Student: The target is phosphoenolpyruvate–glycerone phosphotransferase from Bacillota: MSKPFGVLLASHVEELAFGVYKLLKESATNTPLTYAGGTDEGNIGSSFDKIMQAVEENEADHIYAFYDLGSAKMTLEMVSEMCDKSIEIVDCAFIEGAFTASVLINGGNEKEAIDKQLTPLKIK

The starting design is an 86-residue minibinder: GDDDDDDDDEEEEVLLLILIIAAAVIFGFIERNAPNFPPSIKAQLIDGLRQMFERVIAKLEERGHPELAALLRRRLDRLIRRLESQ

The two are predicted to dock like this:
């Protein structure tokens, strides 16, 4: 029961990651969606272990990973190098990109169509 | 009830605020970019927006914010009507 695509949310604030996660699950009920936010202690920052676990728990073959700040991006890069999952770190507007990917994955779109809609949202 | 417990209410109000802000960000994104969406993509994104707003509106009503819920309902209905007439 593997899914071709999924979404991971990586945020410096646990409540932000969780809130966006809850919102997107309503829009994209069939999309593999996981999240990691904050440090291991629940403070502002990122956690290698939380992000690794969110990747491992995501049932998709290919994960679109969205982040809010650069240290979360660096943690995502470290996780990507250390696990076997296919992870694509997307440099776009965090909420808008995650929404777009989640909804289109839920709709069964092919990667090319998803990528085409993410391109205008790139911010770096 | 738990409605009188400040700690539980504070956590739920923070979550509610995050839901509203995220939904507003997505609303603005759809509003600004709808002319650029291919028709099938547009329909999917509008459906996603509608479903998320229904959940936020229901949560606002549950948490005792019916005036804000009504405002969000009016904005959602107006946007969807405009987008579907294009």
């Amino acid at each position: 029961m593997s899914k071709p695509f999924g979404v991971l949310l990586a945020s410096h604030v646990e409540e932000l990651a969780f809130g966006v996660y809850k919102l997107l699950k309503e829009s994209a009920t069939n999309t593999p969606l996981t999240y990691a936010g904050g440090t291991d202690e629940g403070n502002i920052g990122s956690s290698f272990d939380k992000i690794m676990q969110a990747v491992e728990e995501n049932e998709a073959d290919h994960i679109y990973a969205f982040y809010d700040l650069g240290s979360a991006k660096m943690t995502l890069e470290m996780v990507s190098e250390m696990c076997d999952k296919s992870i694509e770190i997307v440099d776009c507007a965090f909420i808008e990109g995650a929404f777009t990917a989640s909804v289109l994955i839920n709709g069964g779109n092919e990667k090319e169509a998803i990528d085409k809609q993410l391109t205008p949202l790139k911010i770096k | 009830g738990d409605d009188d417990d400040d700690d539980d209410d504070e956590e739920e109000e923070v979550l509610l605020l995050i839901l509203i802000i995220a939904a507003a960000v997505i609303f603005g994104f759809i509003e600004r970019n709808a002319p650029n969406f291919p028709p099938s993509i547009k329909a999917q994104l509008i459906d996603g927006l509608r479903q998320m707003f229904e959940r936020v509106i229901a949560k606002l009503e549950e948490r005792g914010h019916p005036e804000l819920a009504a405002l969000l309902r009016r904005r959602l209905d107006r946007l969807i009507r405009r987008l579907e007439s294009q």

Where do they meet?

Tutor: The binder's first helix lies along target F18, G19, L23, I95 and F99. Its second also touches target L23 and F99, and reaches V103 and L104. This largely hydrophobic surface comes with polar target residues, including K22, E26, S27 and N109. All structures and binding outcomes here are computed predictions, not measurements.

Student: In the first round, how does L19F+I30V affect the bound state?

Tutor: Its predicted stability is about the same, so the starting design remains the current lead. Binder F19 keeps leucine's contacts with target G19 and L23 and adds K22, while the smaller binder V30 still reaches target F99. Both swaps preserve hydrophobic contact.

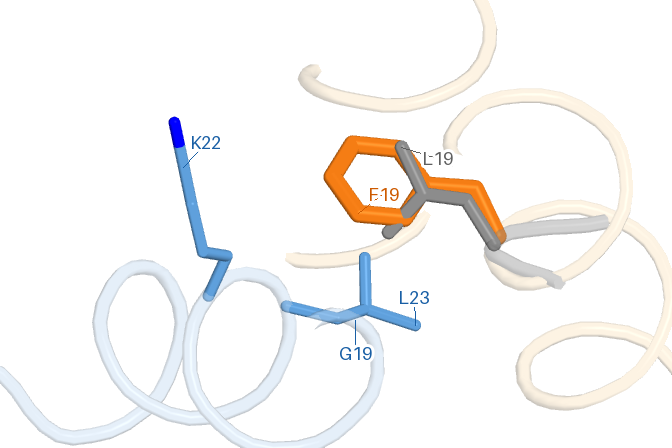
L19F beside target G19, K22 and L23, with the old side chain gray, the new one orange and target residues blue. Throughout, dashed lines are the polar contacts of just the one model drawn; the description keeps to bonds found in a majority of the models.

Student: Would F29A+L45F bind more weakly than the current lead, or more strongly?

Tutor: More weakly, the prediction says. Binder F45 adds target T100 and L104 to leucine's partners, F99 and V103. But removing the ring at binder 29 loses target L121, and binder G48 loses its backbone hydrogen bond to target S27. Either swap could be responsible.

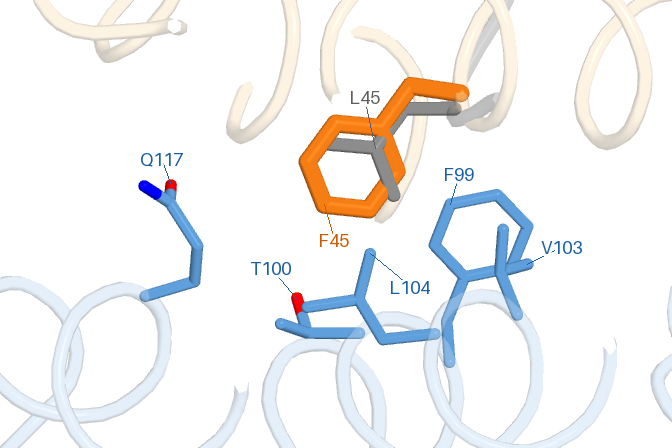
L45F among target F99, T100, V103 and L104.

Student: How does I26H+R55K affect the thermodynamic favourability of binding?

Tutor: It is predicted to fall sharply. Binder H26 touches target I95 and F99 as isoleucine does, but a polar ring may suit that greasy spot poorly. Binder K55 stays against target E26 without arginine's salt bridge. The two effects can't be separated here.

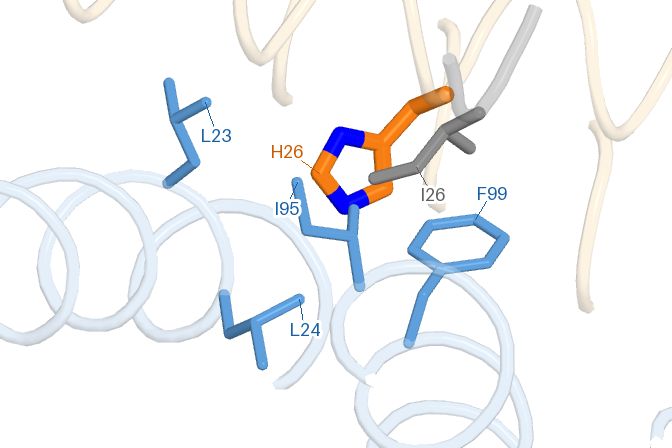
I26H near target L23, L24, I95 and F99.

Student: True or false: with I26V+L45Q, the binder no longer binds as well as the current lead.

Tutor: False; it is expected to bind about as well, and the lead stays. Binder V26 keeps target F99 but lets go of I95. Binder Q45 trades contact with target V103 for a hydrogen bond to T100, which may be why a neutral polar group is tolerated.

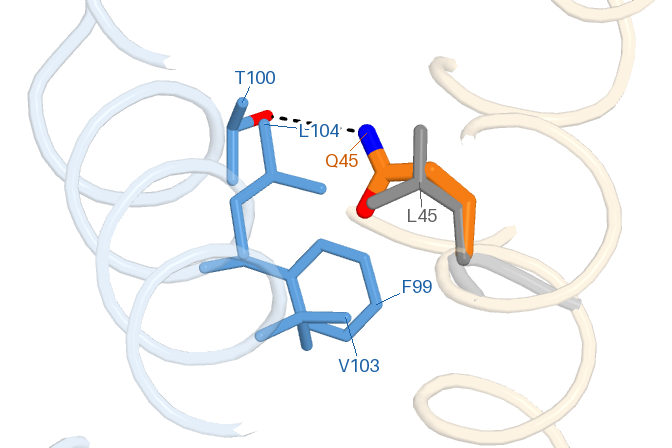
L45Q beside target F99, T100, V103 and L104.

Student: Say I18V+R32G goes into the binder. Gain, loss or no real change?

Tutor: No real change in predicted binding. Shortening binder I18 drops target E15 but keeps L16 and G19. Binder 32 has no lasting contact with the target as either arginine or glycine.

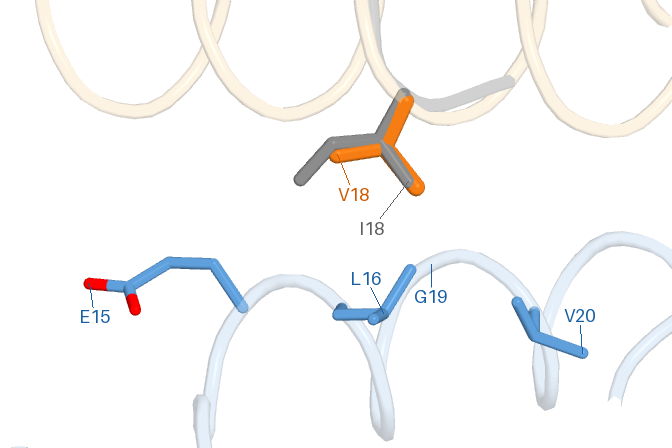
I18V near target E15, L16, G19 and V20.

Student: How would you characterise the impact of A22G+L45H on the bound state?

Tutor: Its modelled stability is essentially unaltered. Without its methyl group, binder 22 goes from resting on target I95 to grazing I95 and L23. Binder H45 keeps leucine's contacts, adds target L104 and hydrogen-bonds to T100. A loss and a gain may cancel, or both may be small.

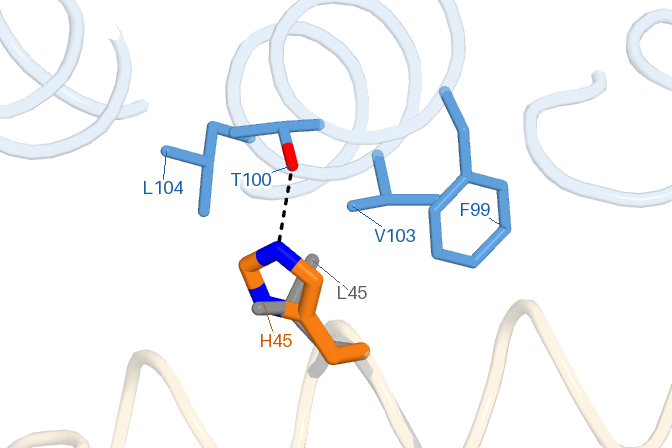
L45H among target F99, T100, V103 and L104.

Student: Would V25I+I26V bind more weakly or more strongly?

Tutor: More strongly, by prediction, and it becomes the current lead. Binder I25 touches target I95 and E96 as valine does, while binder V26 keeps target F99 and gives up I95. Since I26V also appears in a neutral round, the extra carbon at 25 may be what helps, though the contacts don't show why.

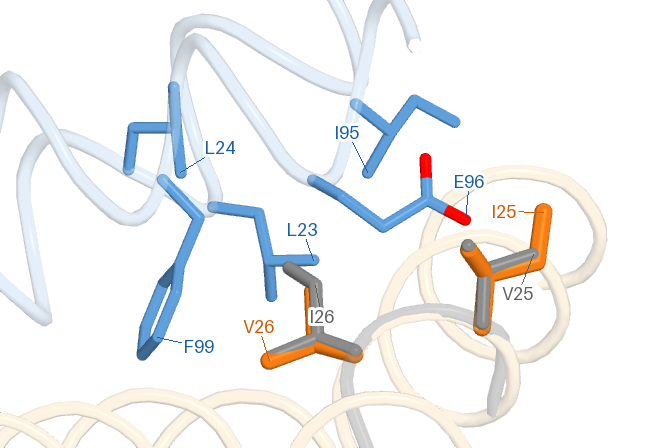
V25I+I26V near target L23, I95, E96 and F99.

Student: What does F29Y+I30Q do to the favourability of binding?

Tutor: It drops steeply in the prediction. Binder Y29 keeps target E96 and L121 but loses F99, and binder Q30 has no settled contact where isoleucine meets that same ring. Binder L45 also leaves target F99. Stripping hydrophobic cover from this aromatic residue is a plausible cause.

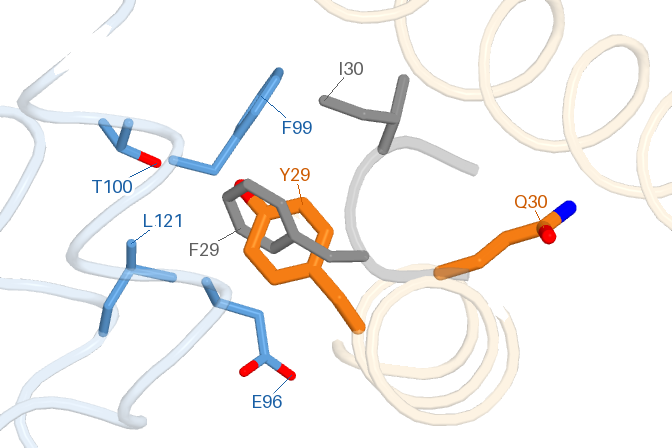
F29Y+I30Q beside target E96, F99, T100 and L121.

Student: True or false: I41V+G48N binds less well than the current lead.

Tutor: True; predicted binding is much weaker. Binder V41 retains target L104 and Q117. At binder 48, glycine hydrogen-bonds to target S27 through its backbone, whereas asparagine bonds to S27 and also presses against F99 and V103. A side chain may crowd this close approach, though I41V could contribute.

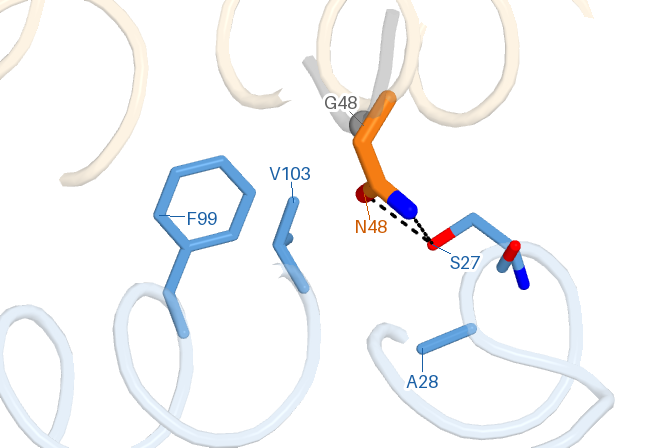
G48N near target S27, A28, F99 and V103.

Student: Suppose the binder carries V26A+Q51T. Gain, loss or no real change?

Tutor: A large predicted loss. Binder A26 still touches target F99, and binder T51 settles against target S27, which glutamine only skims. The contacts don't explain the drop; alanine may simply fill too little space.

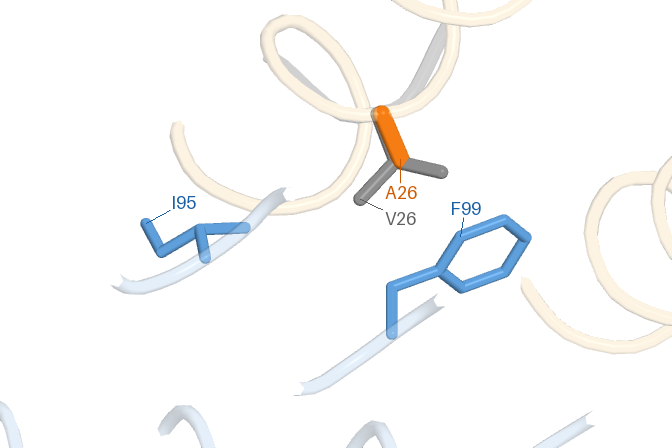
V26A beside target I95 and F99.

Student: What happens to the bound state with Q44E+M52L?

Tutor: It is destabilised in the model. Binder E44 keeps the hydrogen bond to target N109 but loses L104. Binder L52 retains methionine's partners, target L23 and F99, and adds a backbone hydrogen bond to S27. The first helix also sheds contacts with target F18 and G19. The new charge or the branched side chain could be at fault.

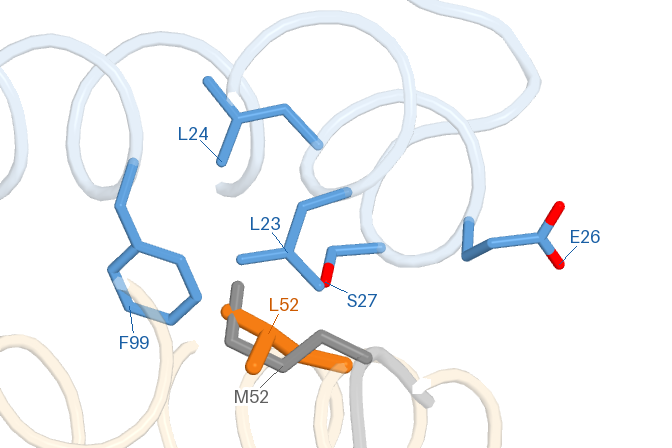
M52L among target L23, E26, S27 and F99.

Student: Would A22I+R55L bind more weakly than the current lead, or more strongly?

Tutor: Stronger binding is expected, and this becomes the current lead. Binder A22 rests only on target I95, whereas isoleucine spans L16, G19, V20, L23 and I95, apparently filling a hydrophobic hollow. Binder L55 still lies against target E26, giving up the salt bridge but also removing a positive charge near target K22, although binder K59 now approaches that lysine. The packing at 22 looks the likelier benefit, but this round doesn't isolate it.

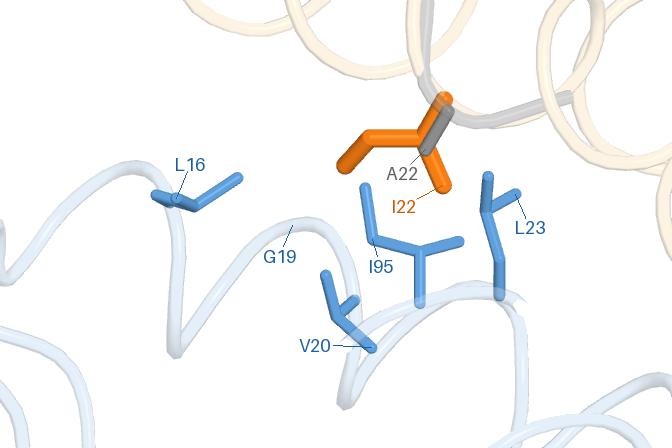
A22I among target L16, G19, V20, L23 and I95.

Student: How is the favourability of binding affected by L45D+V56S?

Tutor: It is computed to fall a long way, and there is no reliable bound arrangement to read contacts from. In the lead, binder L45 sits on target F99 and V103, and binder V56 grazes target L23. Since glutamine and histidine are tolerated at 45, I suspect the cost of burying aspartate's charge, though serine at 56 might also weaken the helix.

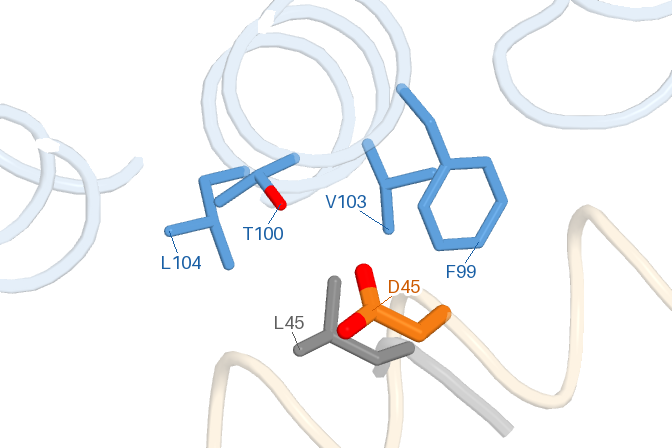
L45D laid onto the earlier design's pose, beside target F99, T100, V103 and L104.

Student: True or false: L19M+Q51K weakens binding.

Tutor: False; predicted binding is about equal, and the lead is unchanged. Binder M19 keeps target L23 but loses G19. Binder K51 rests on target E26, which glutamine only brushes, but the opposite charges form no salt bridge.

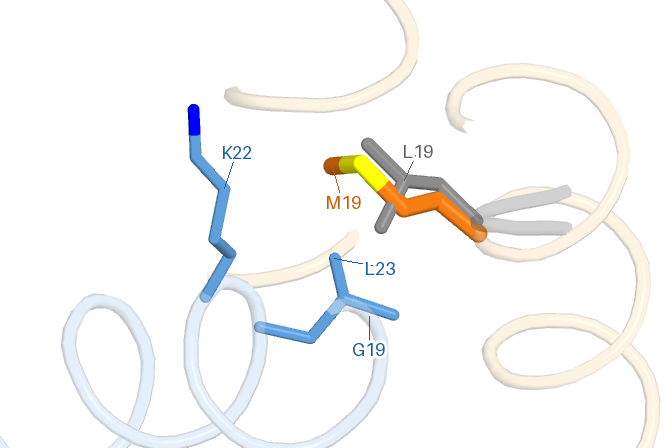
L19M near target G19, K22 and L23.

Student: Say the swaps are L19R+M52Q. Gain, loss or no real change?

Tutor: A heavy loss in modelled binding. Binder R19 leaves target G19 and L23 and puts its positive charge beside K22. Binder Q52 hydrogen-bonds to target S27 but brings an amide against L23 and F99, where methionine is nonpolar. Repulsion and poorer hydrophobic packing could both contribute.

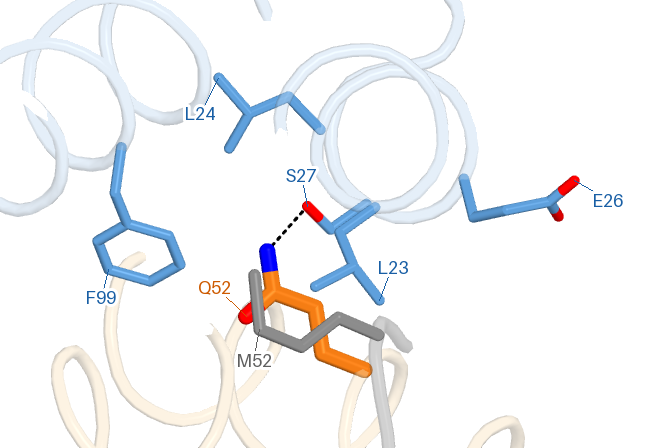
M52Q among target L23, E26, S27 and F99.

Student: How would you characterise the bound state with F29Y+Q51K?

Tutor: About as stable as the lead's, by prediction. Binder Y29 again loses target F99, this time gaining a hydrogen bond to T100, while binder 51 remains at the fringe of target E26 and S27. Tolerance of tyrosine here points to I30Q as the likelier problem in F29Y+I30Q, though the lead differs between those rounds.

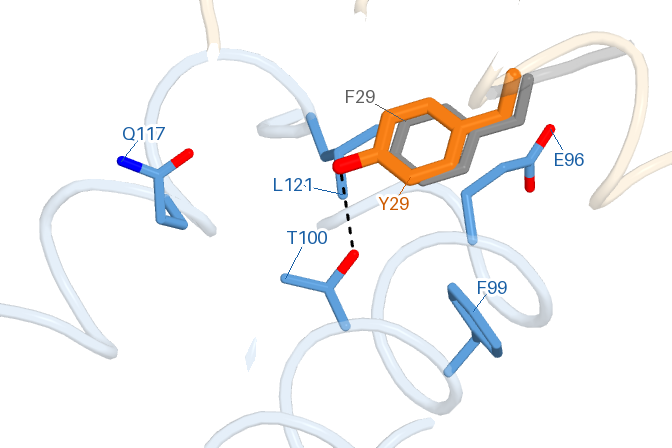
F29Y beside target E96, F99, T100 and L121.

Student: Would A23W+V26Y bind more weakly or more strongly?

Tutor: Far more weakly, in the prediction. Binder Y26 extends beyond target F99 to L23, L24 and I95, hydrogen-bonding to the I95 backbone. Binder W23 loses alanine's faint touch on target L23. Either bulky ring might distort the fit, so extra contacts need not mean improvement.

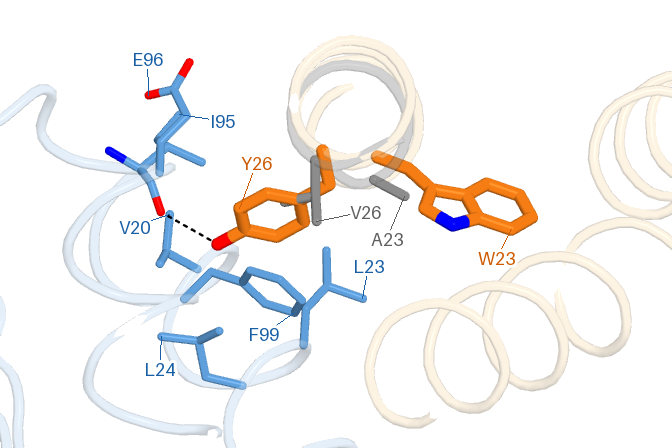
A23W+V26Y near target L23, L24, I95 and F99.

Student: What does D6G+A24N do to the favourability of binding?

Tutor: It is predicted to be largely unaffected. Neither binder position holds a contact with the target before or after, which fits that outcome.

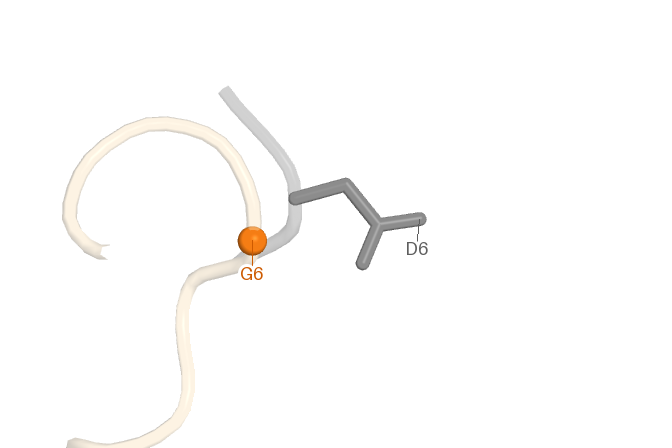
D6G, with no target residue near enough to draw.

Student: True or false: with I22A+L49N, the binder no longer matches the current lead.

Tutor: True; it is expected to bind less well. Binder A22 retreats to target I95 alone, and binder I18 regains target L16 and G19. Binder N49, like leucine, only skims target F99, but neighbouring binder G48 loses its hydrogen bond to target S27. This supports isoleucine at 22, although L49N may share the blame.

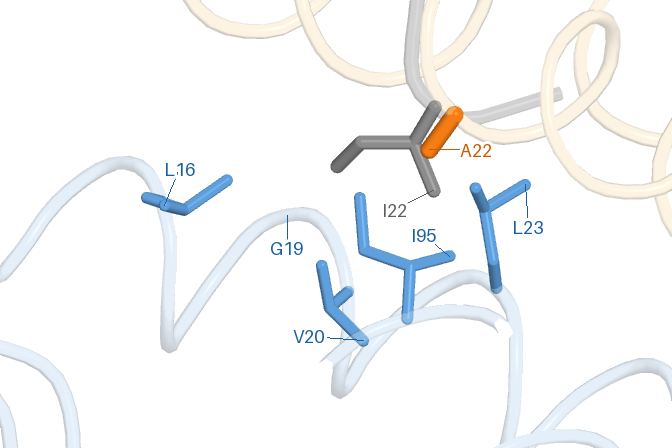
I22A among target L16, G19, V20, L23 and I95.

Student: Which design comes out best overall?

Tutor: The one carrying A22I+V25I+I26V+R55L, which has a confidently modelled interface and is predicted to bind better than the start: GDDDDDDDDEEEEVLLLILIIIAAIVFGFIERNAPNFPPSIKAQLIDGLRQMFELVIAKLEERGHPELAALLRRRLDRLIRRLESQ

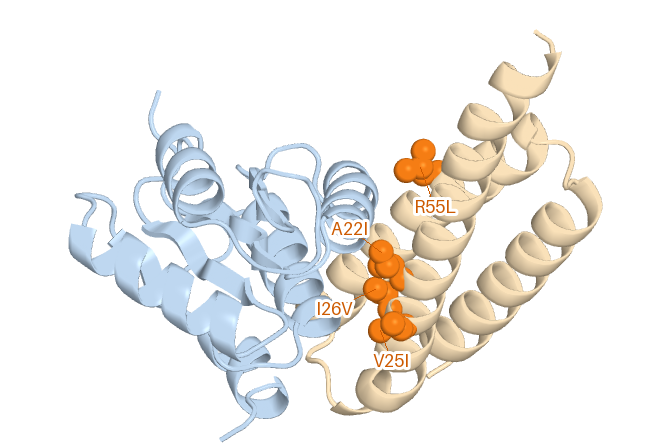
The final complex, with the target pale blue, the binder pale orange and side chains that differ from the start as orange spheres.

Student: So what does this target want from a binder?

Tutor: The predictions favour well-fitted hydrophobic side chains over target L23, I95 and F99, though paired swaps make each preference an inference. On the binder's first helix, that means isoleucine at 22 and 25, valine or isoleucine at 26 and 30, an aromatic ring at 29 and a nonpolar residue at 19.

On the second helix, they favour keeping I41 against target L104, Q44 bonded to target N109, glycine at 48 beside target S27, and methionine at 52. Binder 45 accepts leucine or a neutral polar group that can bond to target T100, and leucine can serve at 55 without a salt bridge.

They argue against a positive charge at binder 19, a negative one at 45, amides at 30, 48 or 52, and alanine, histidine or tyrosine at 26. An added hydrogen bond seems a poor trade for a snug hydrophobic fit.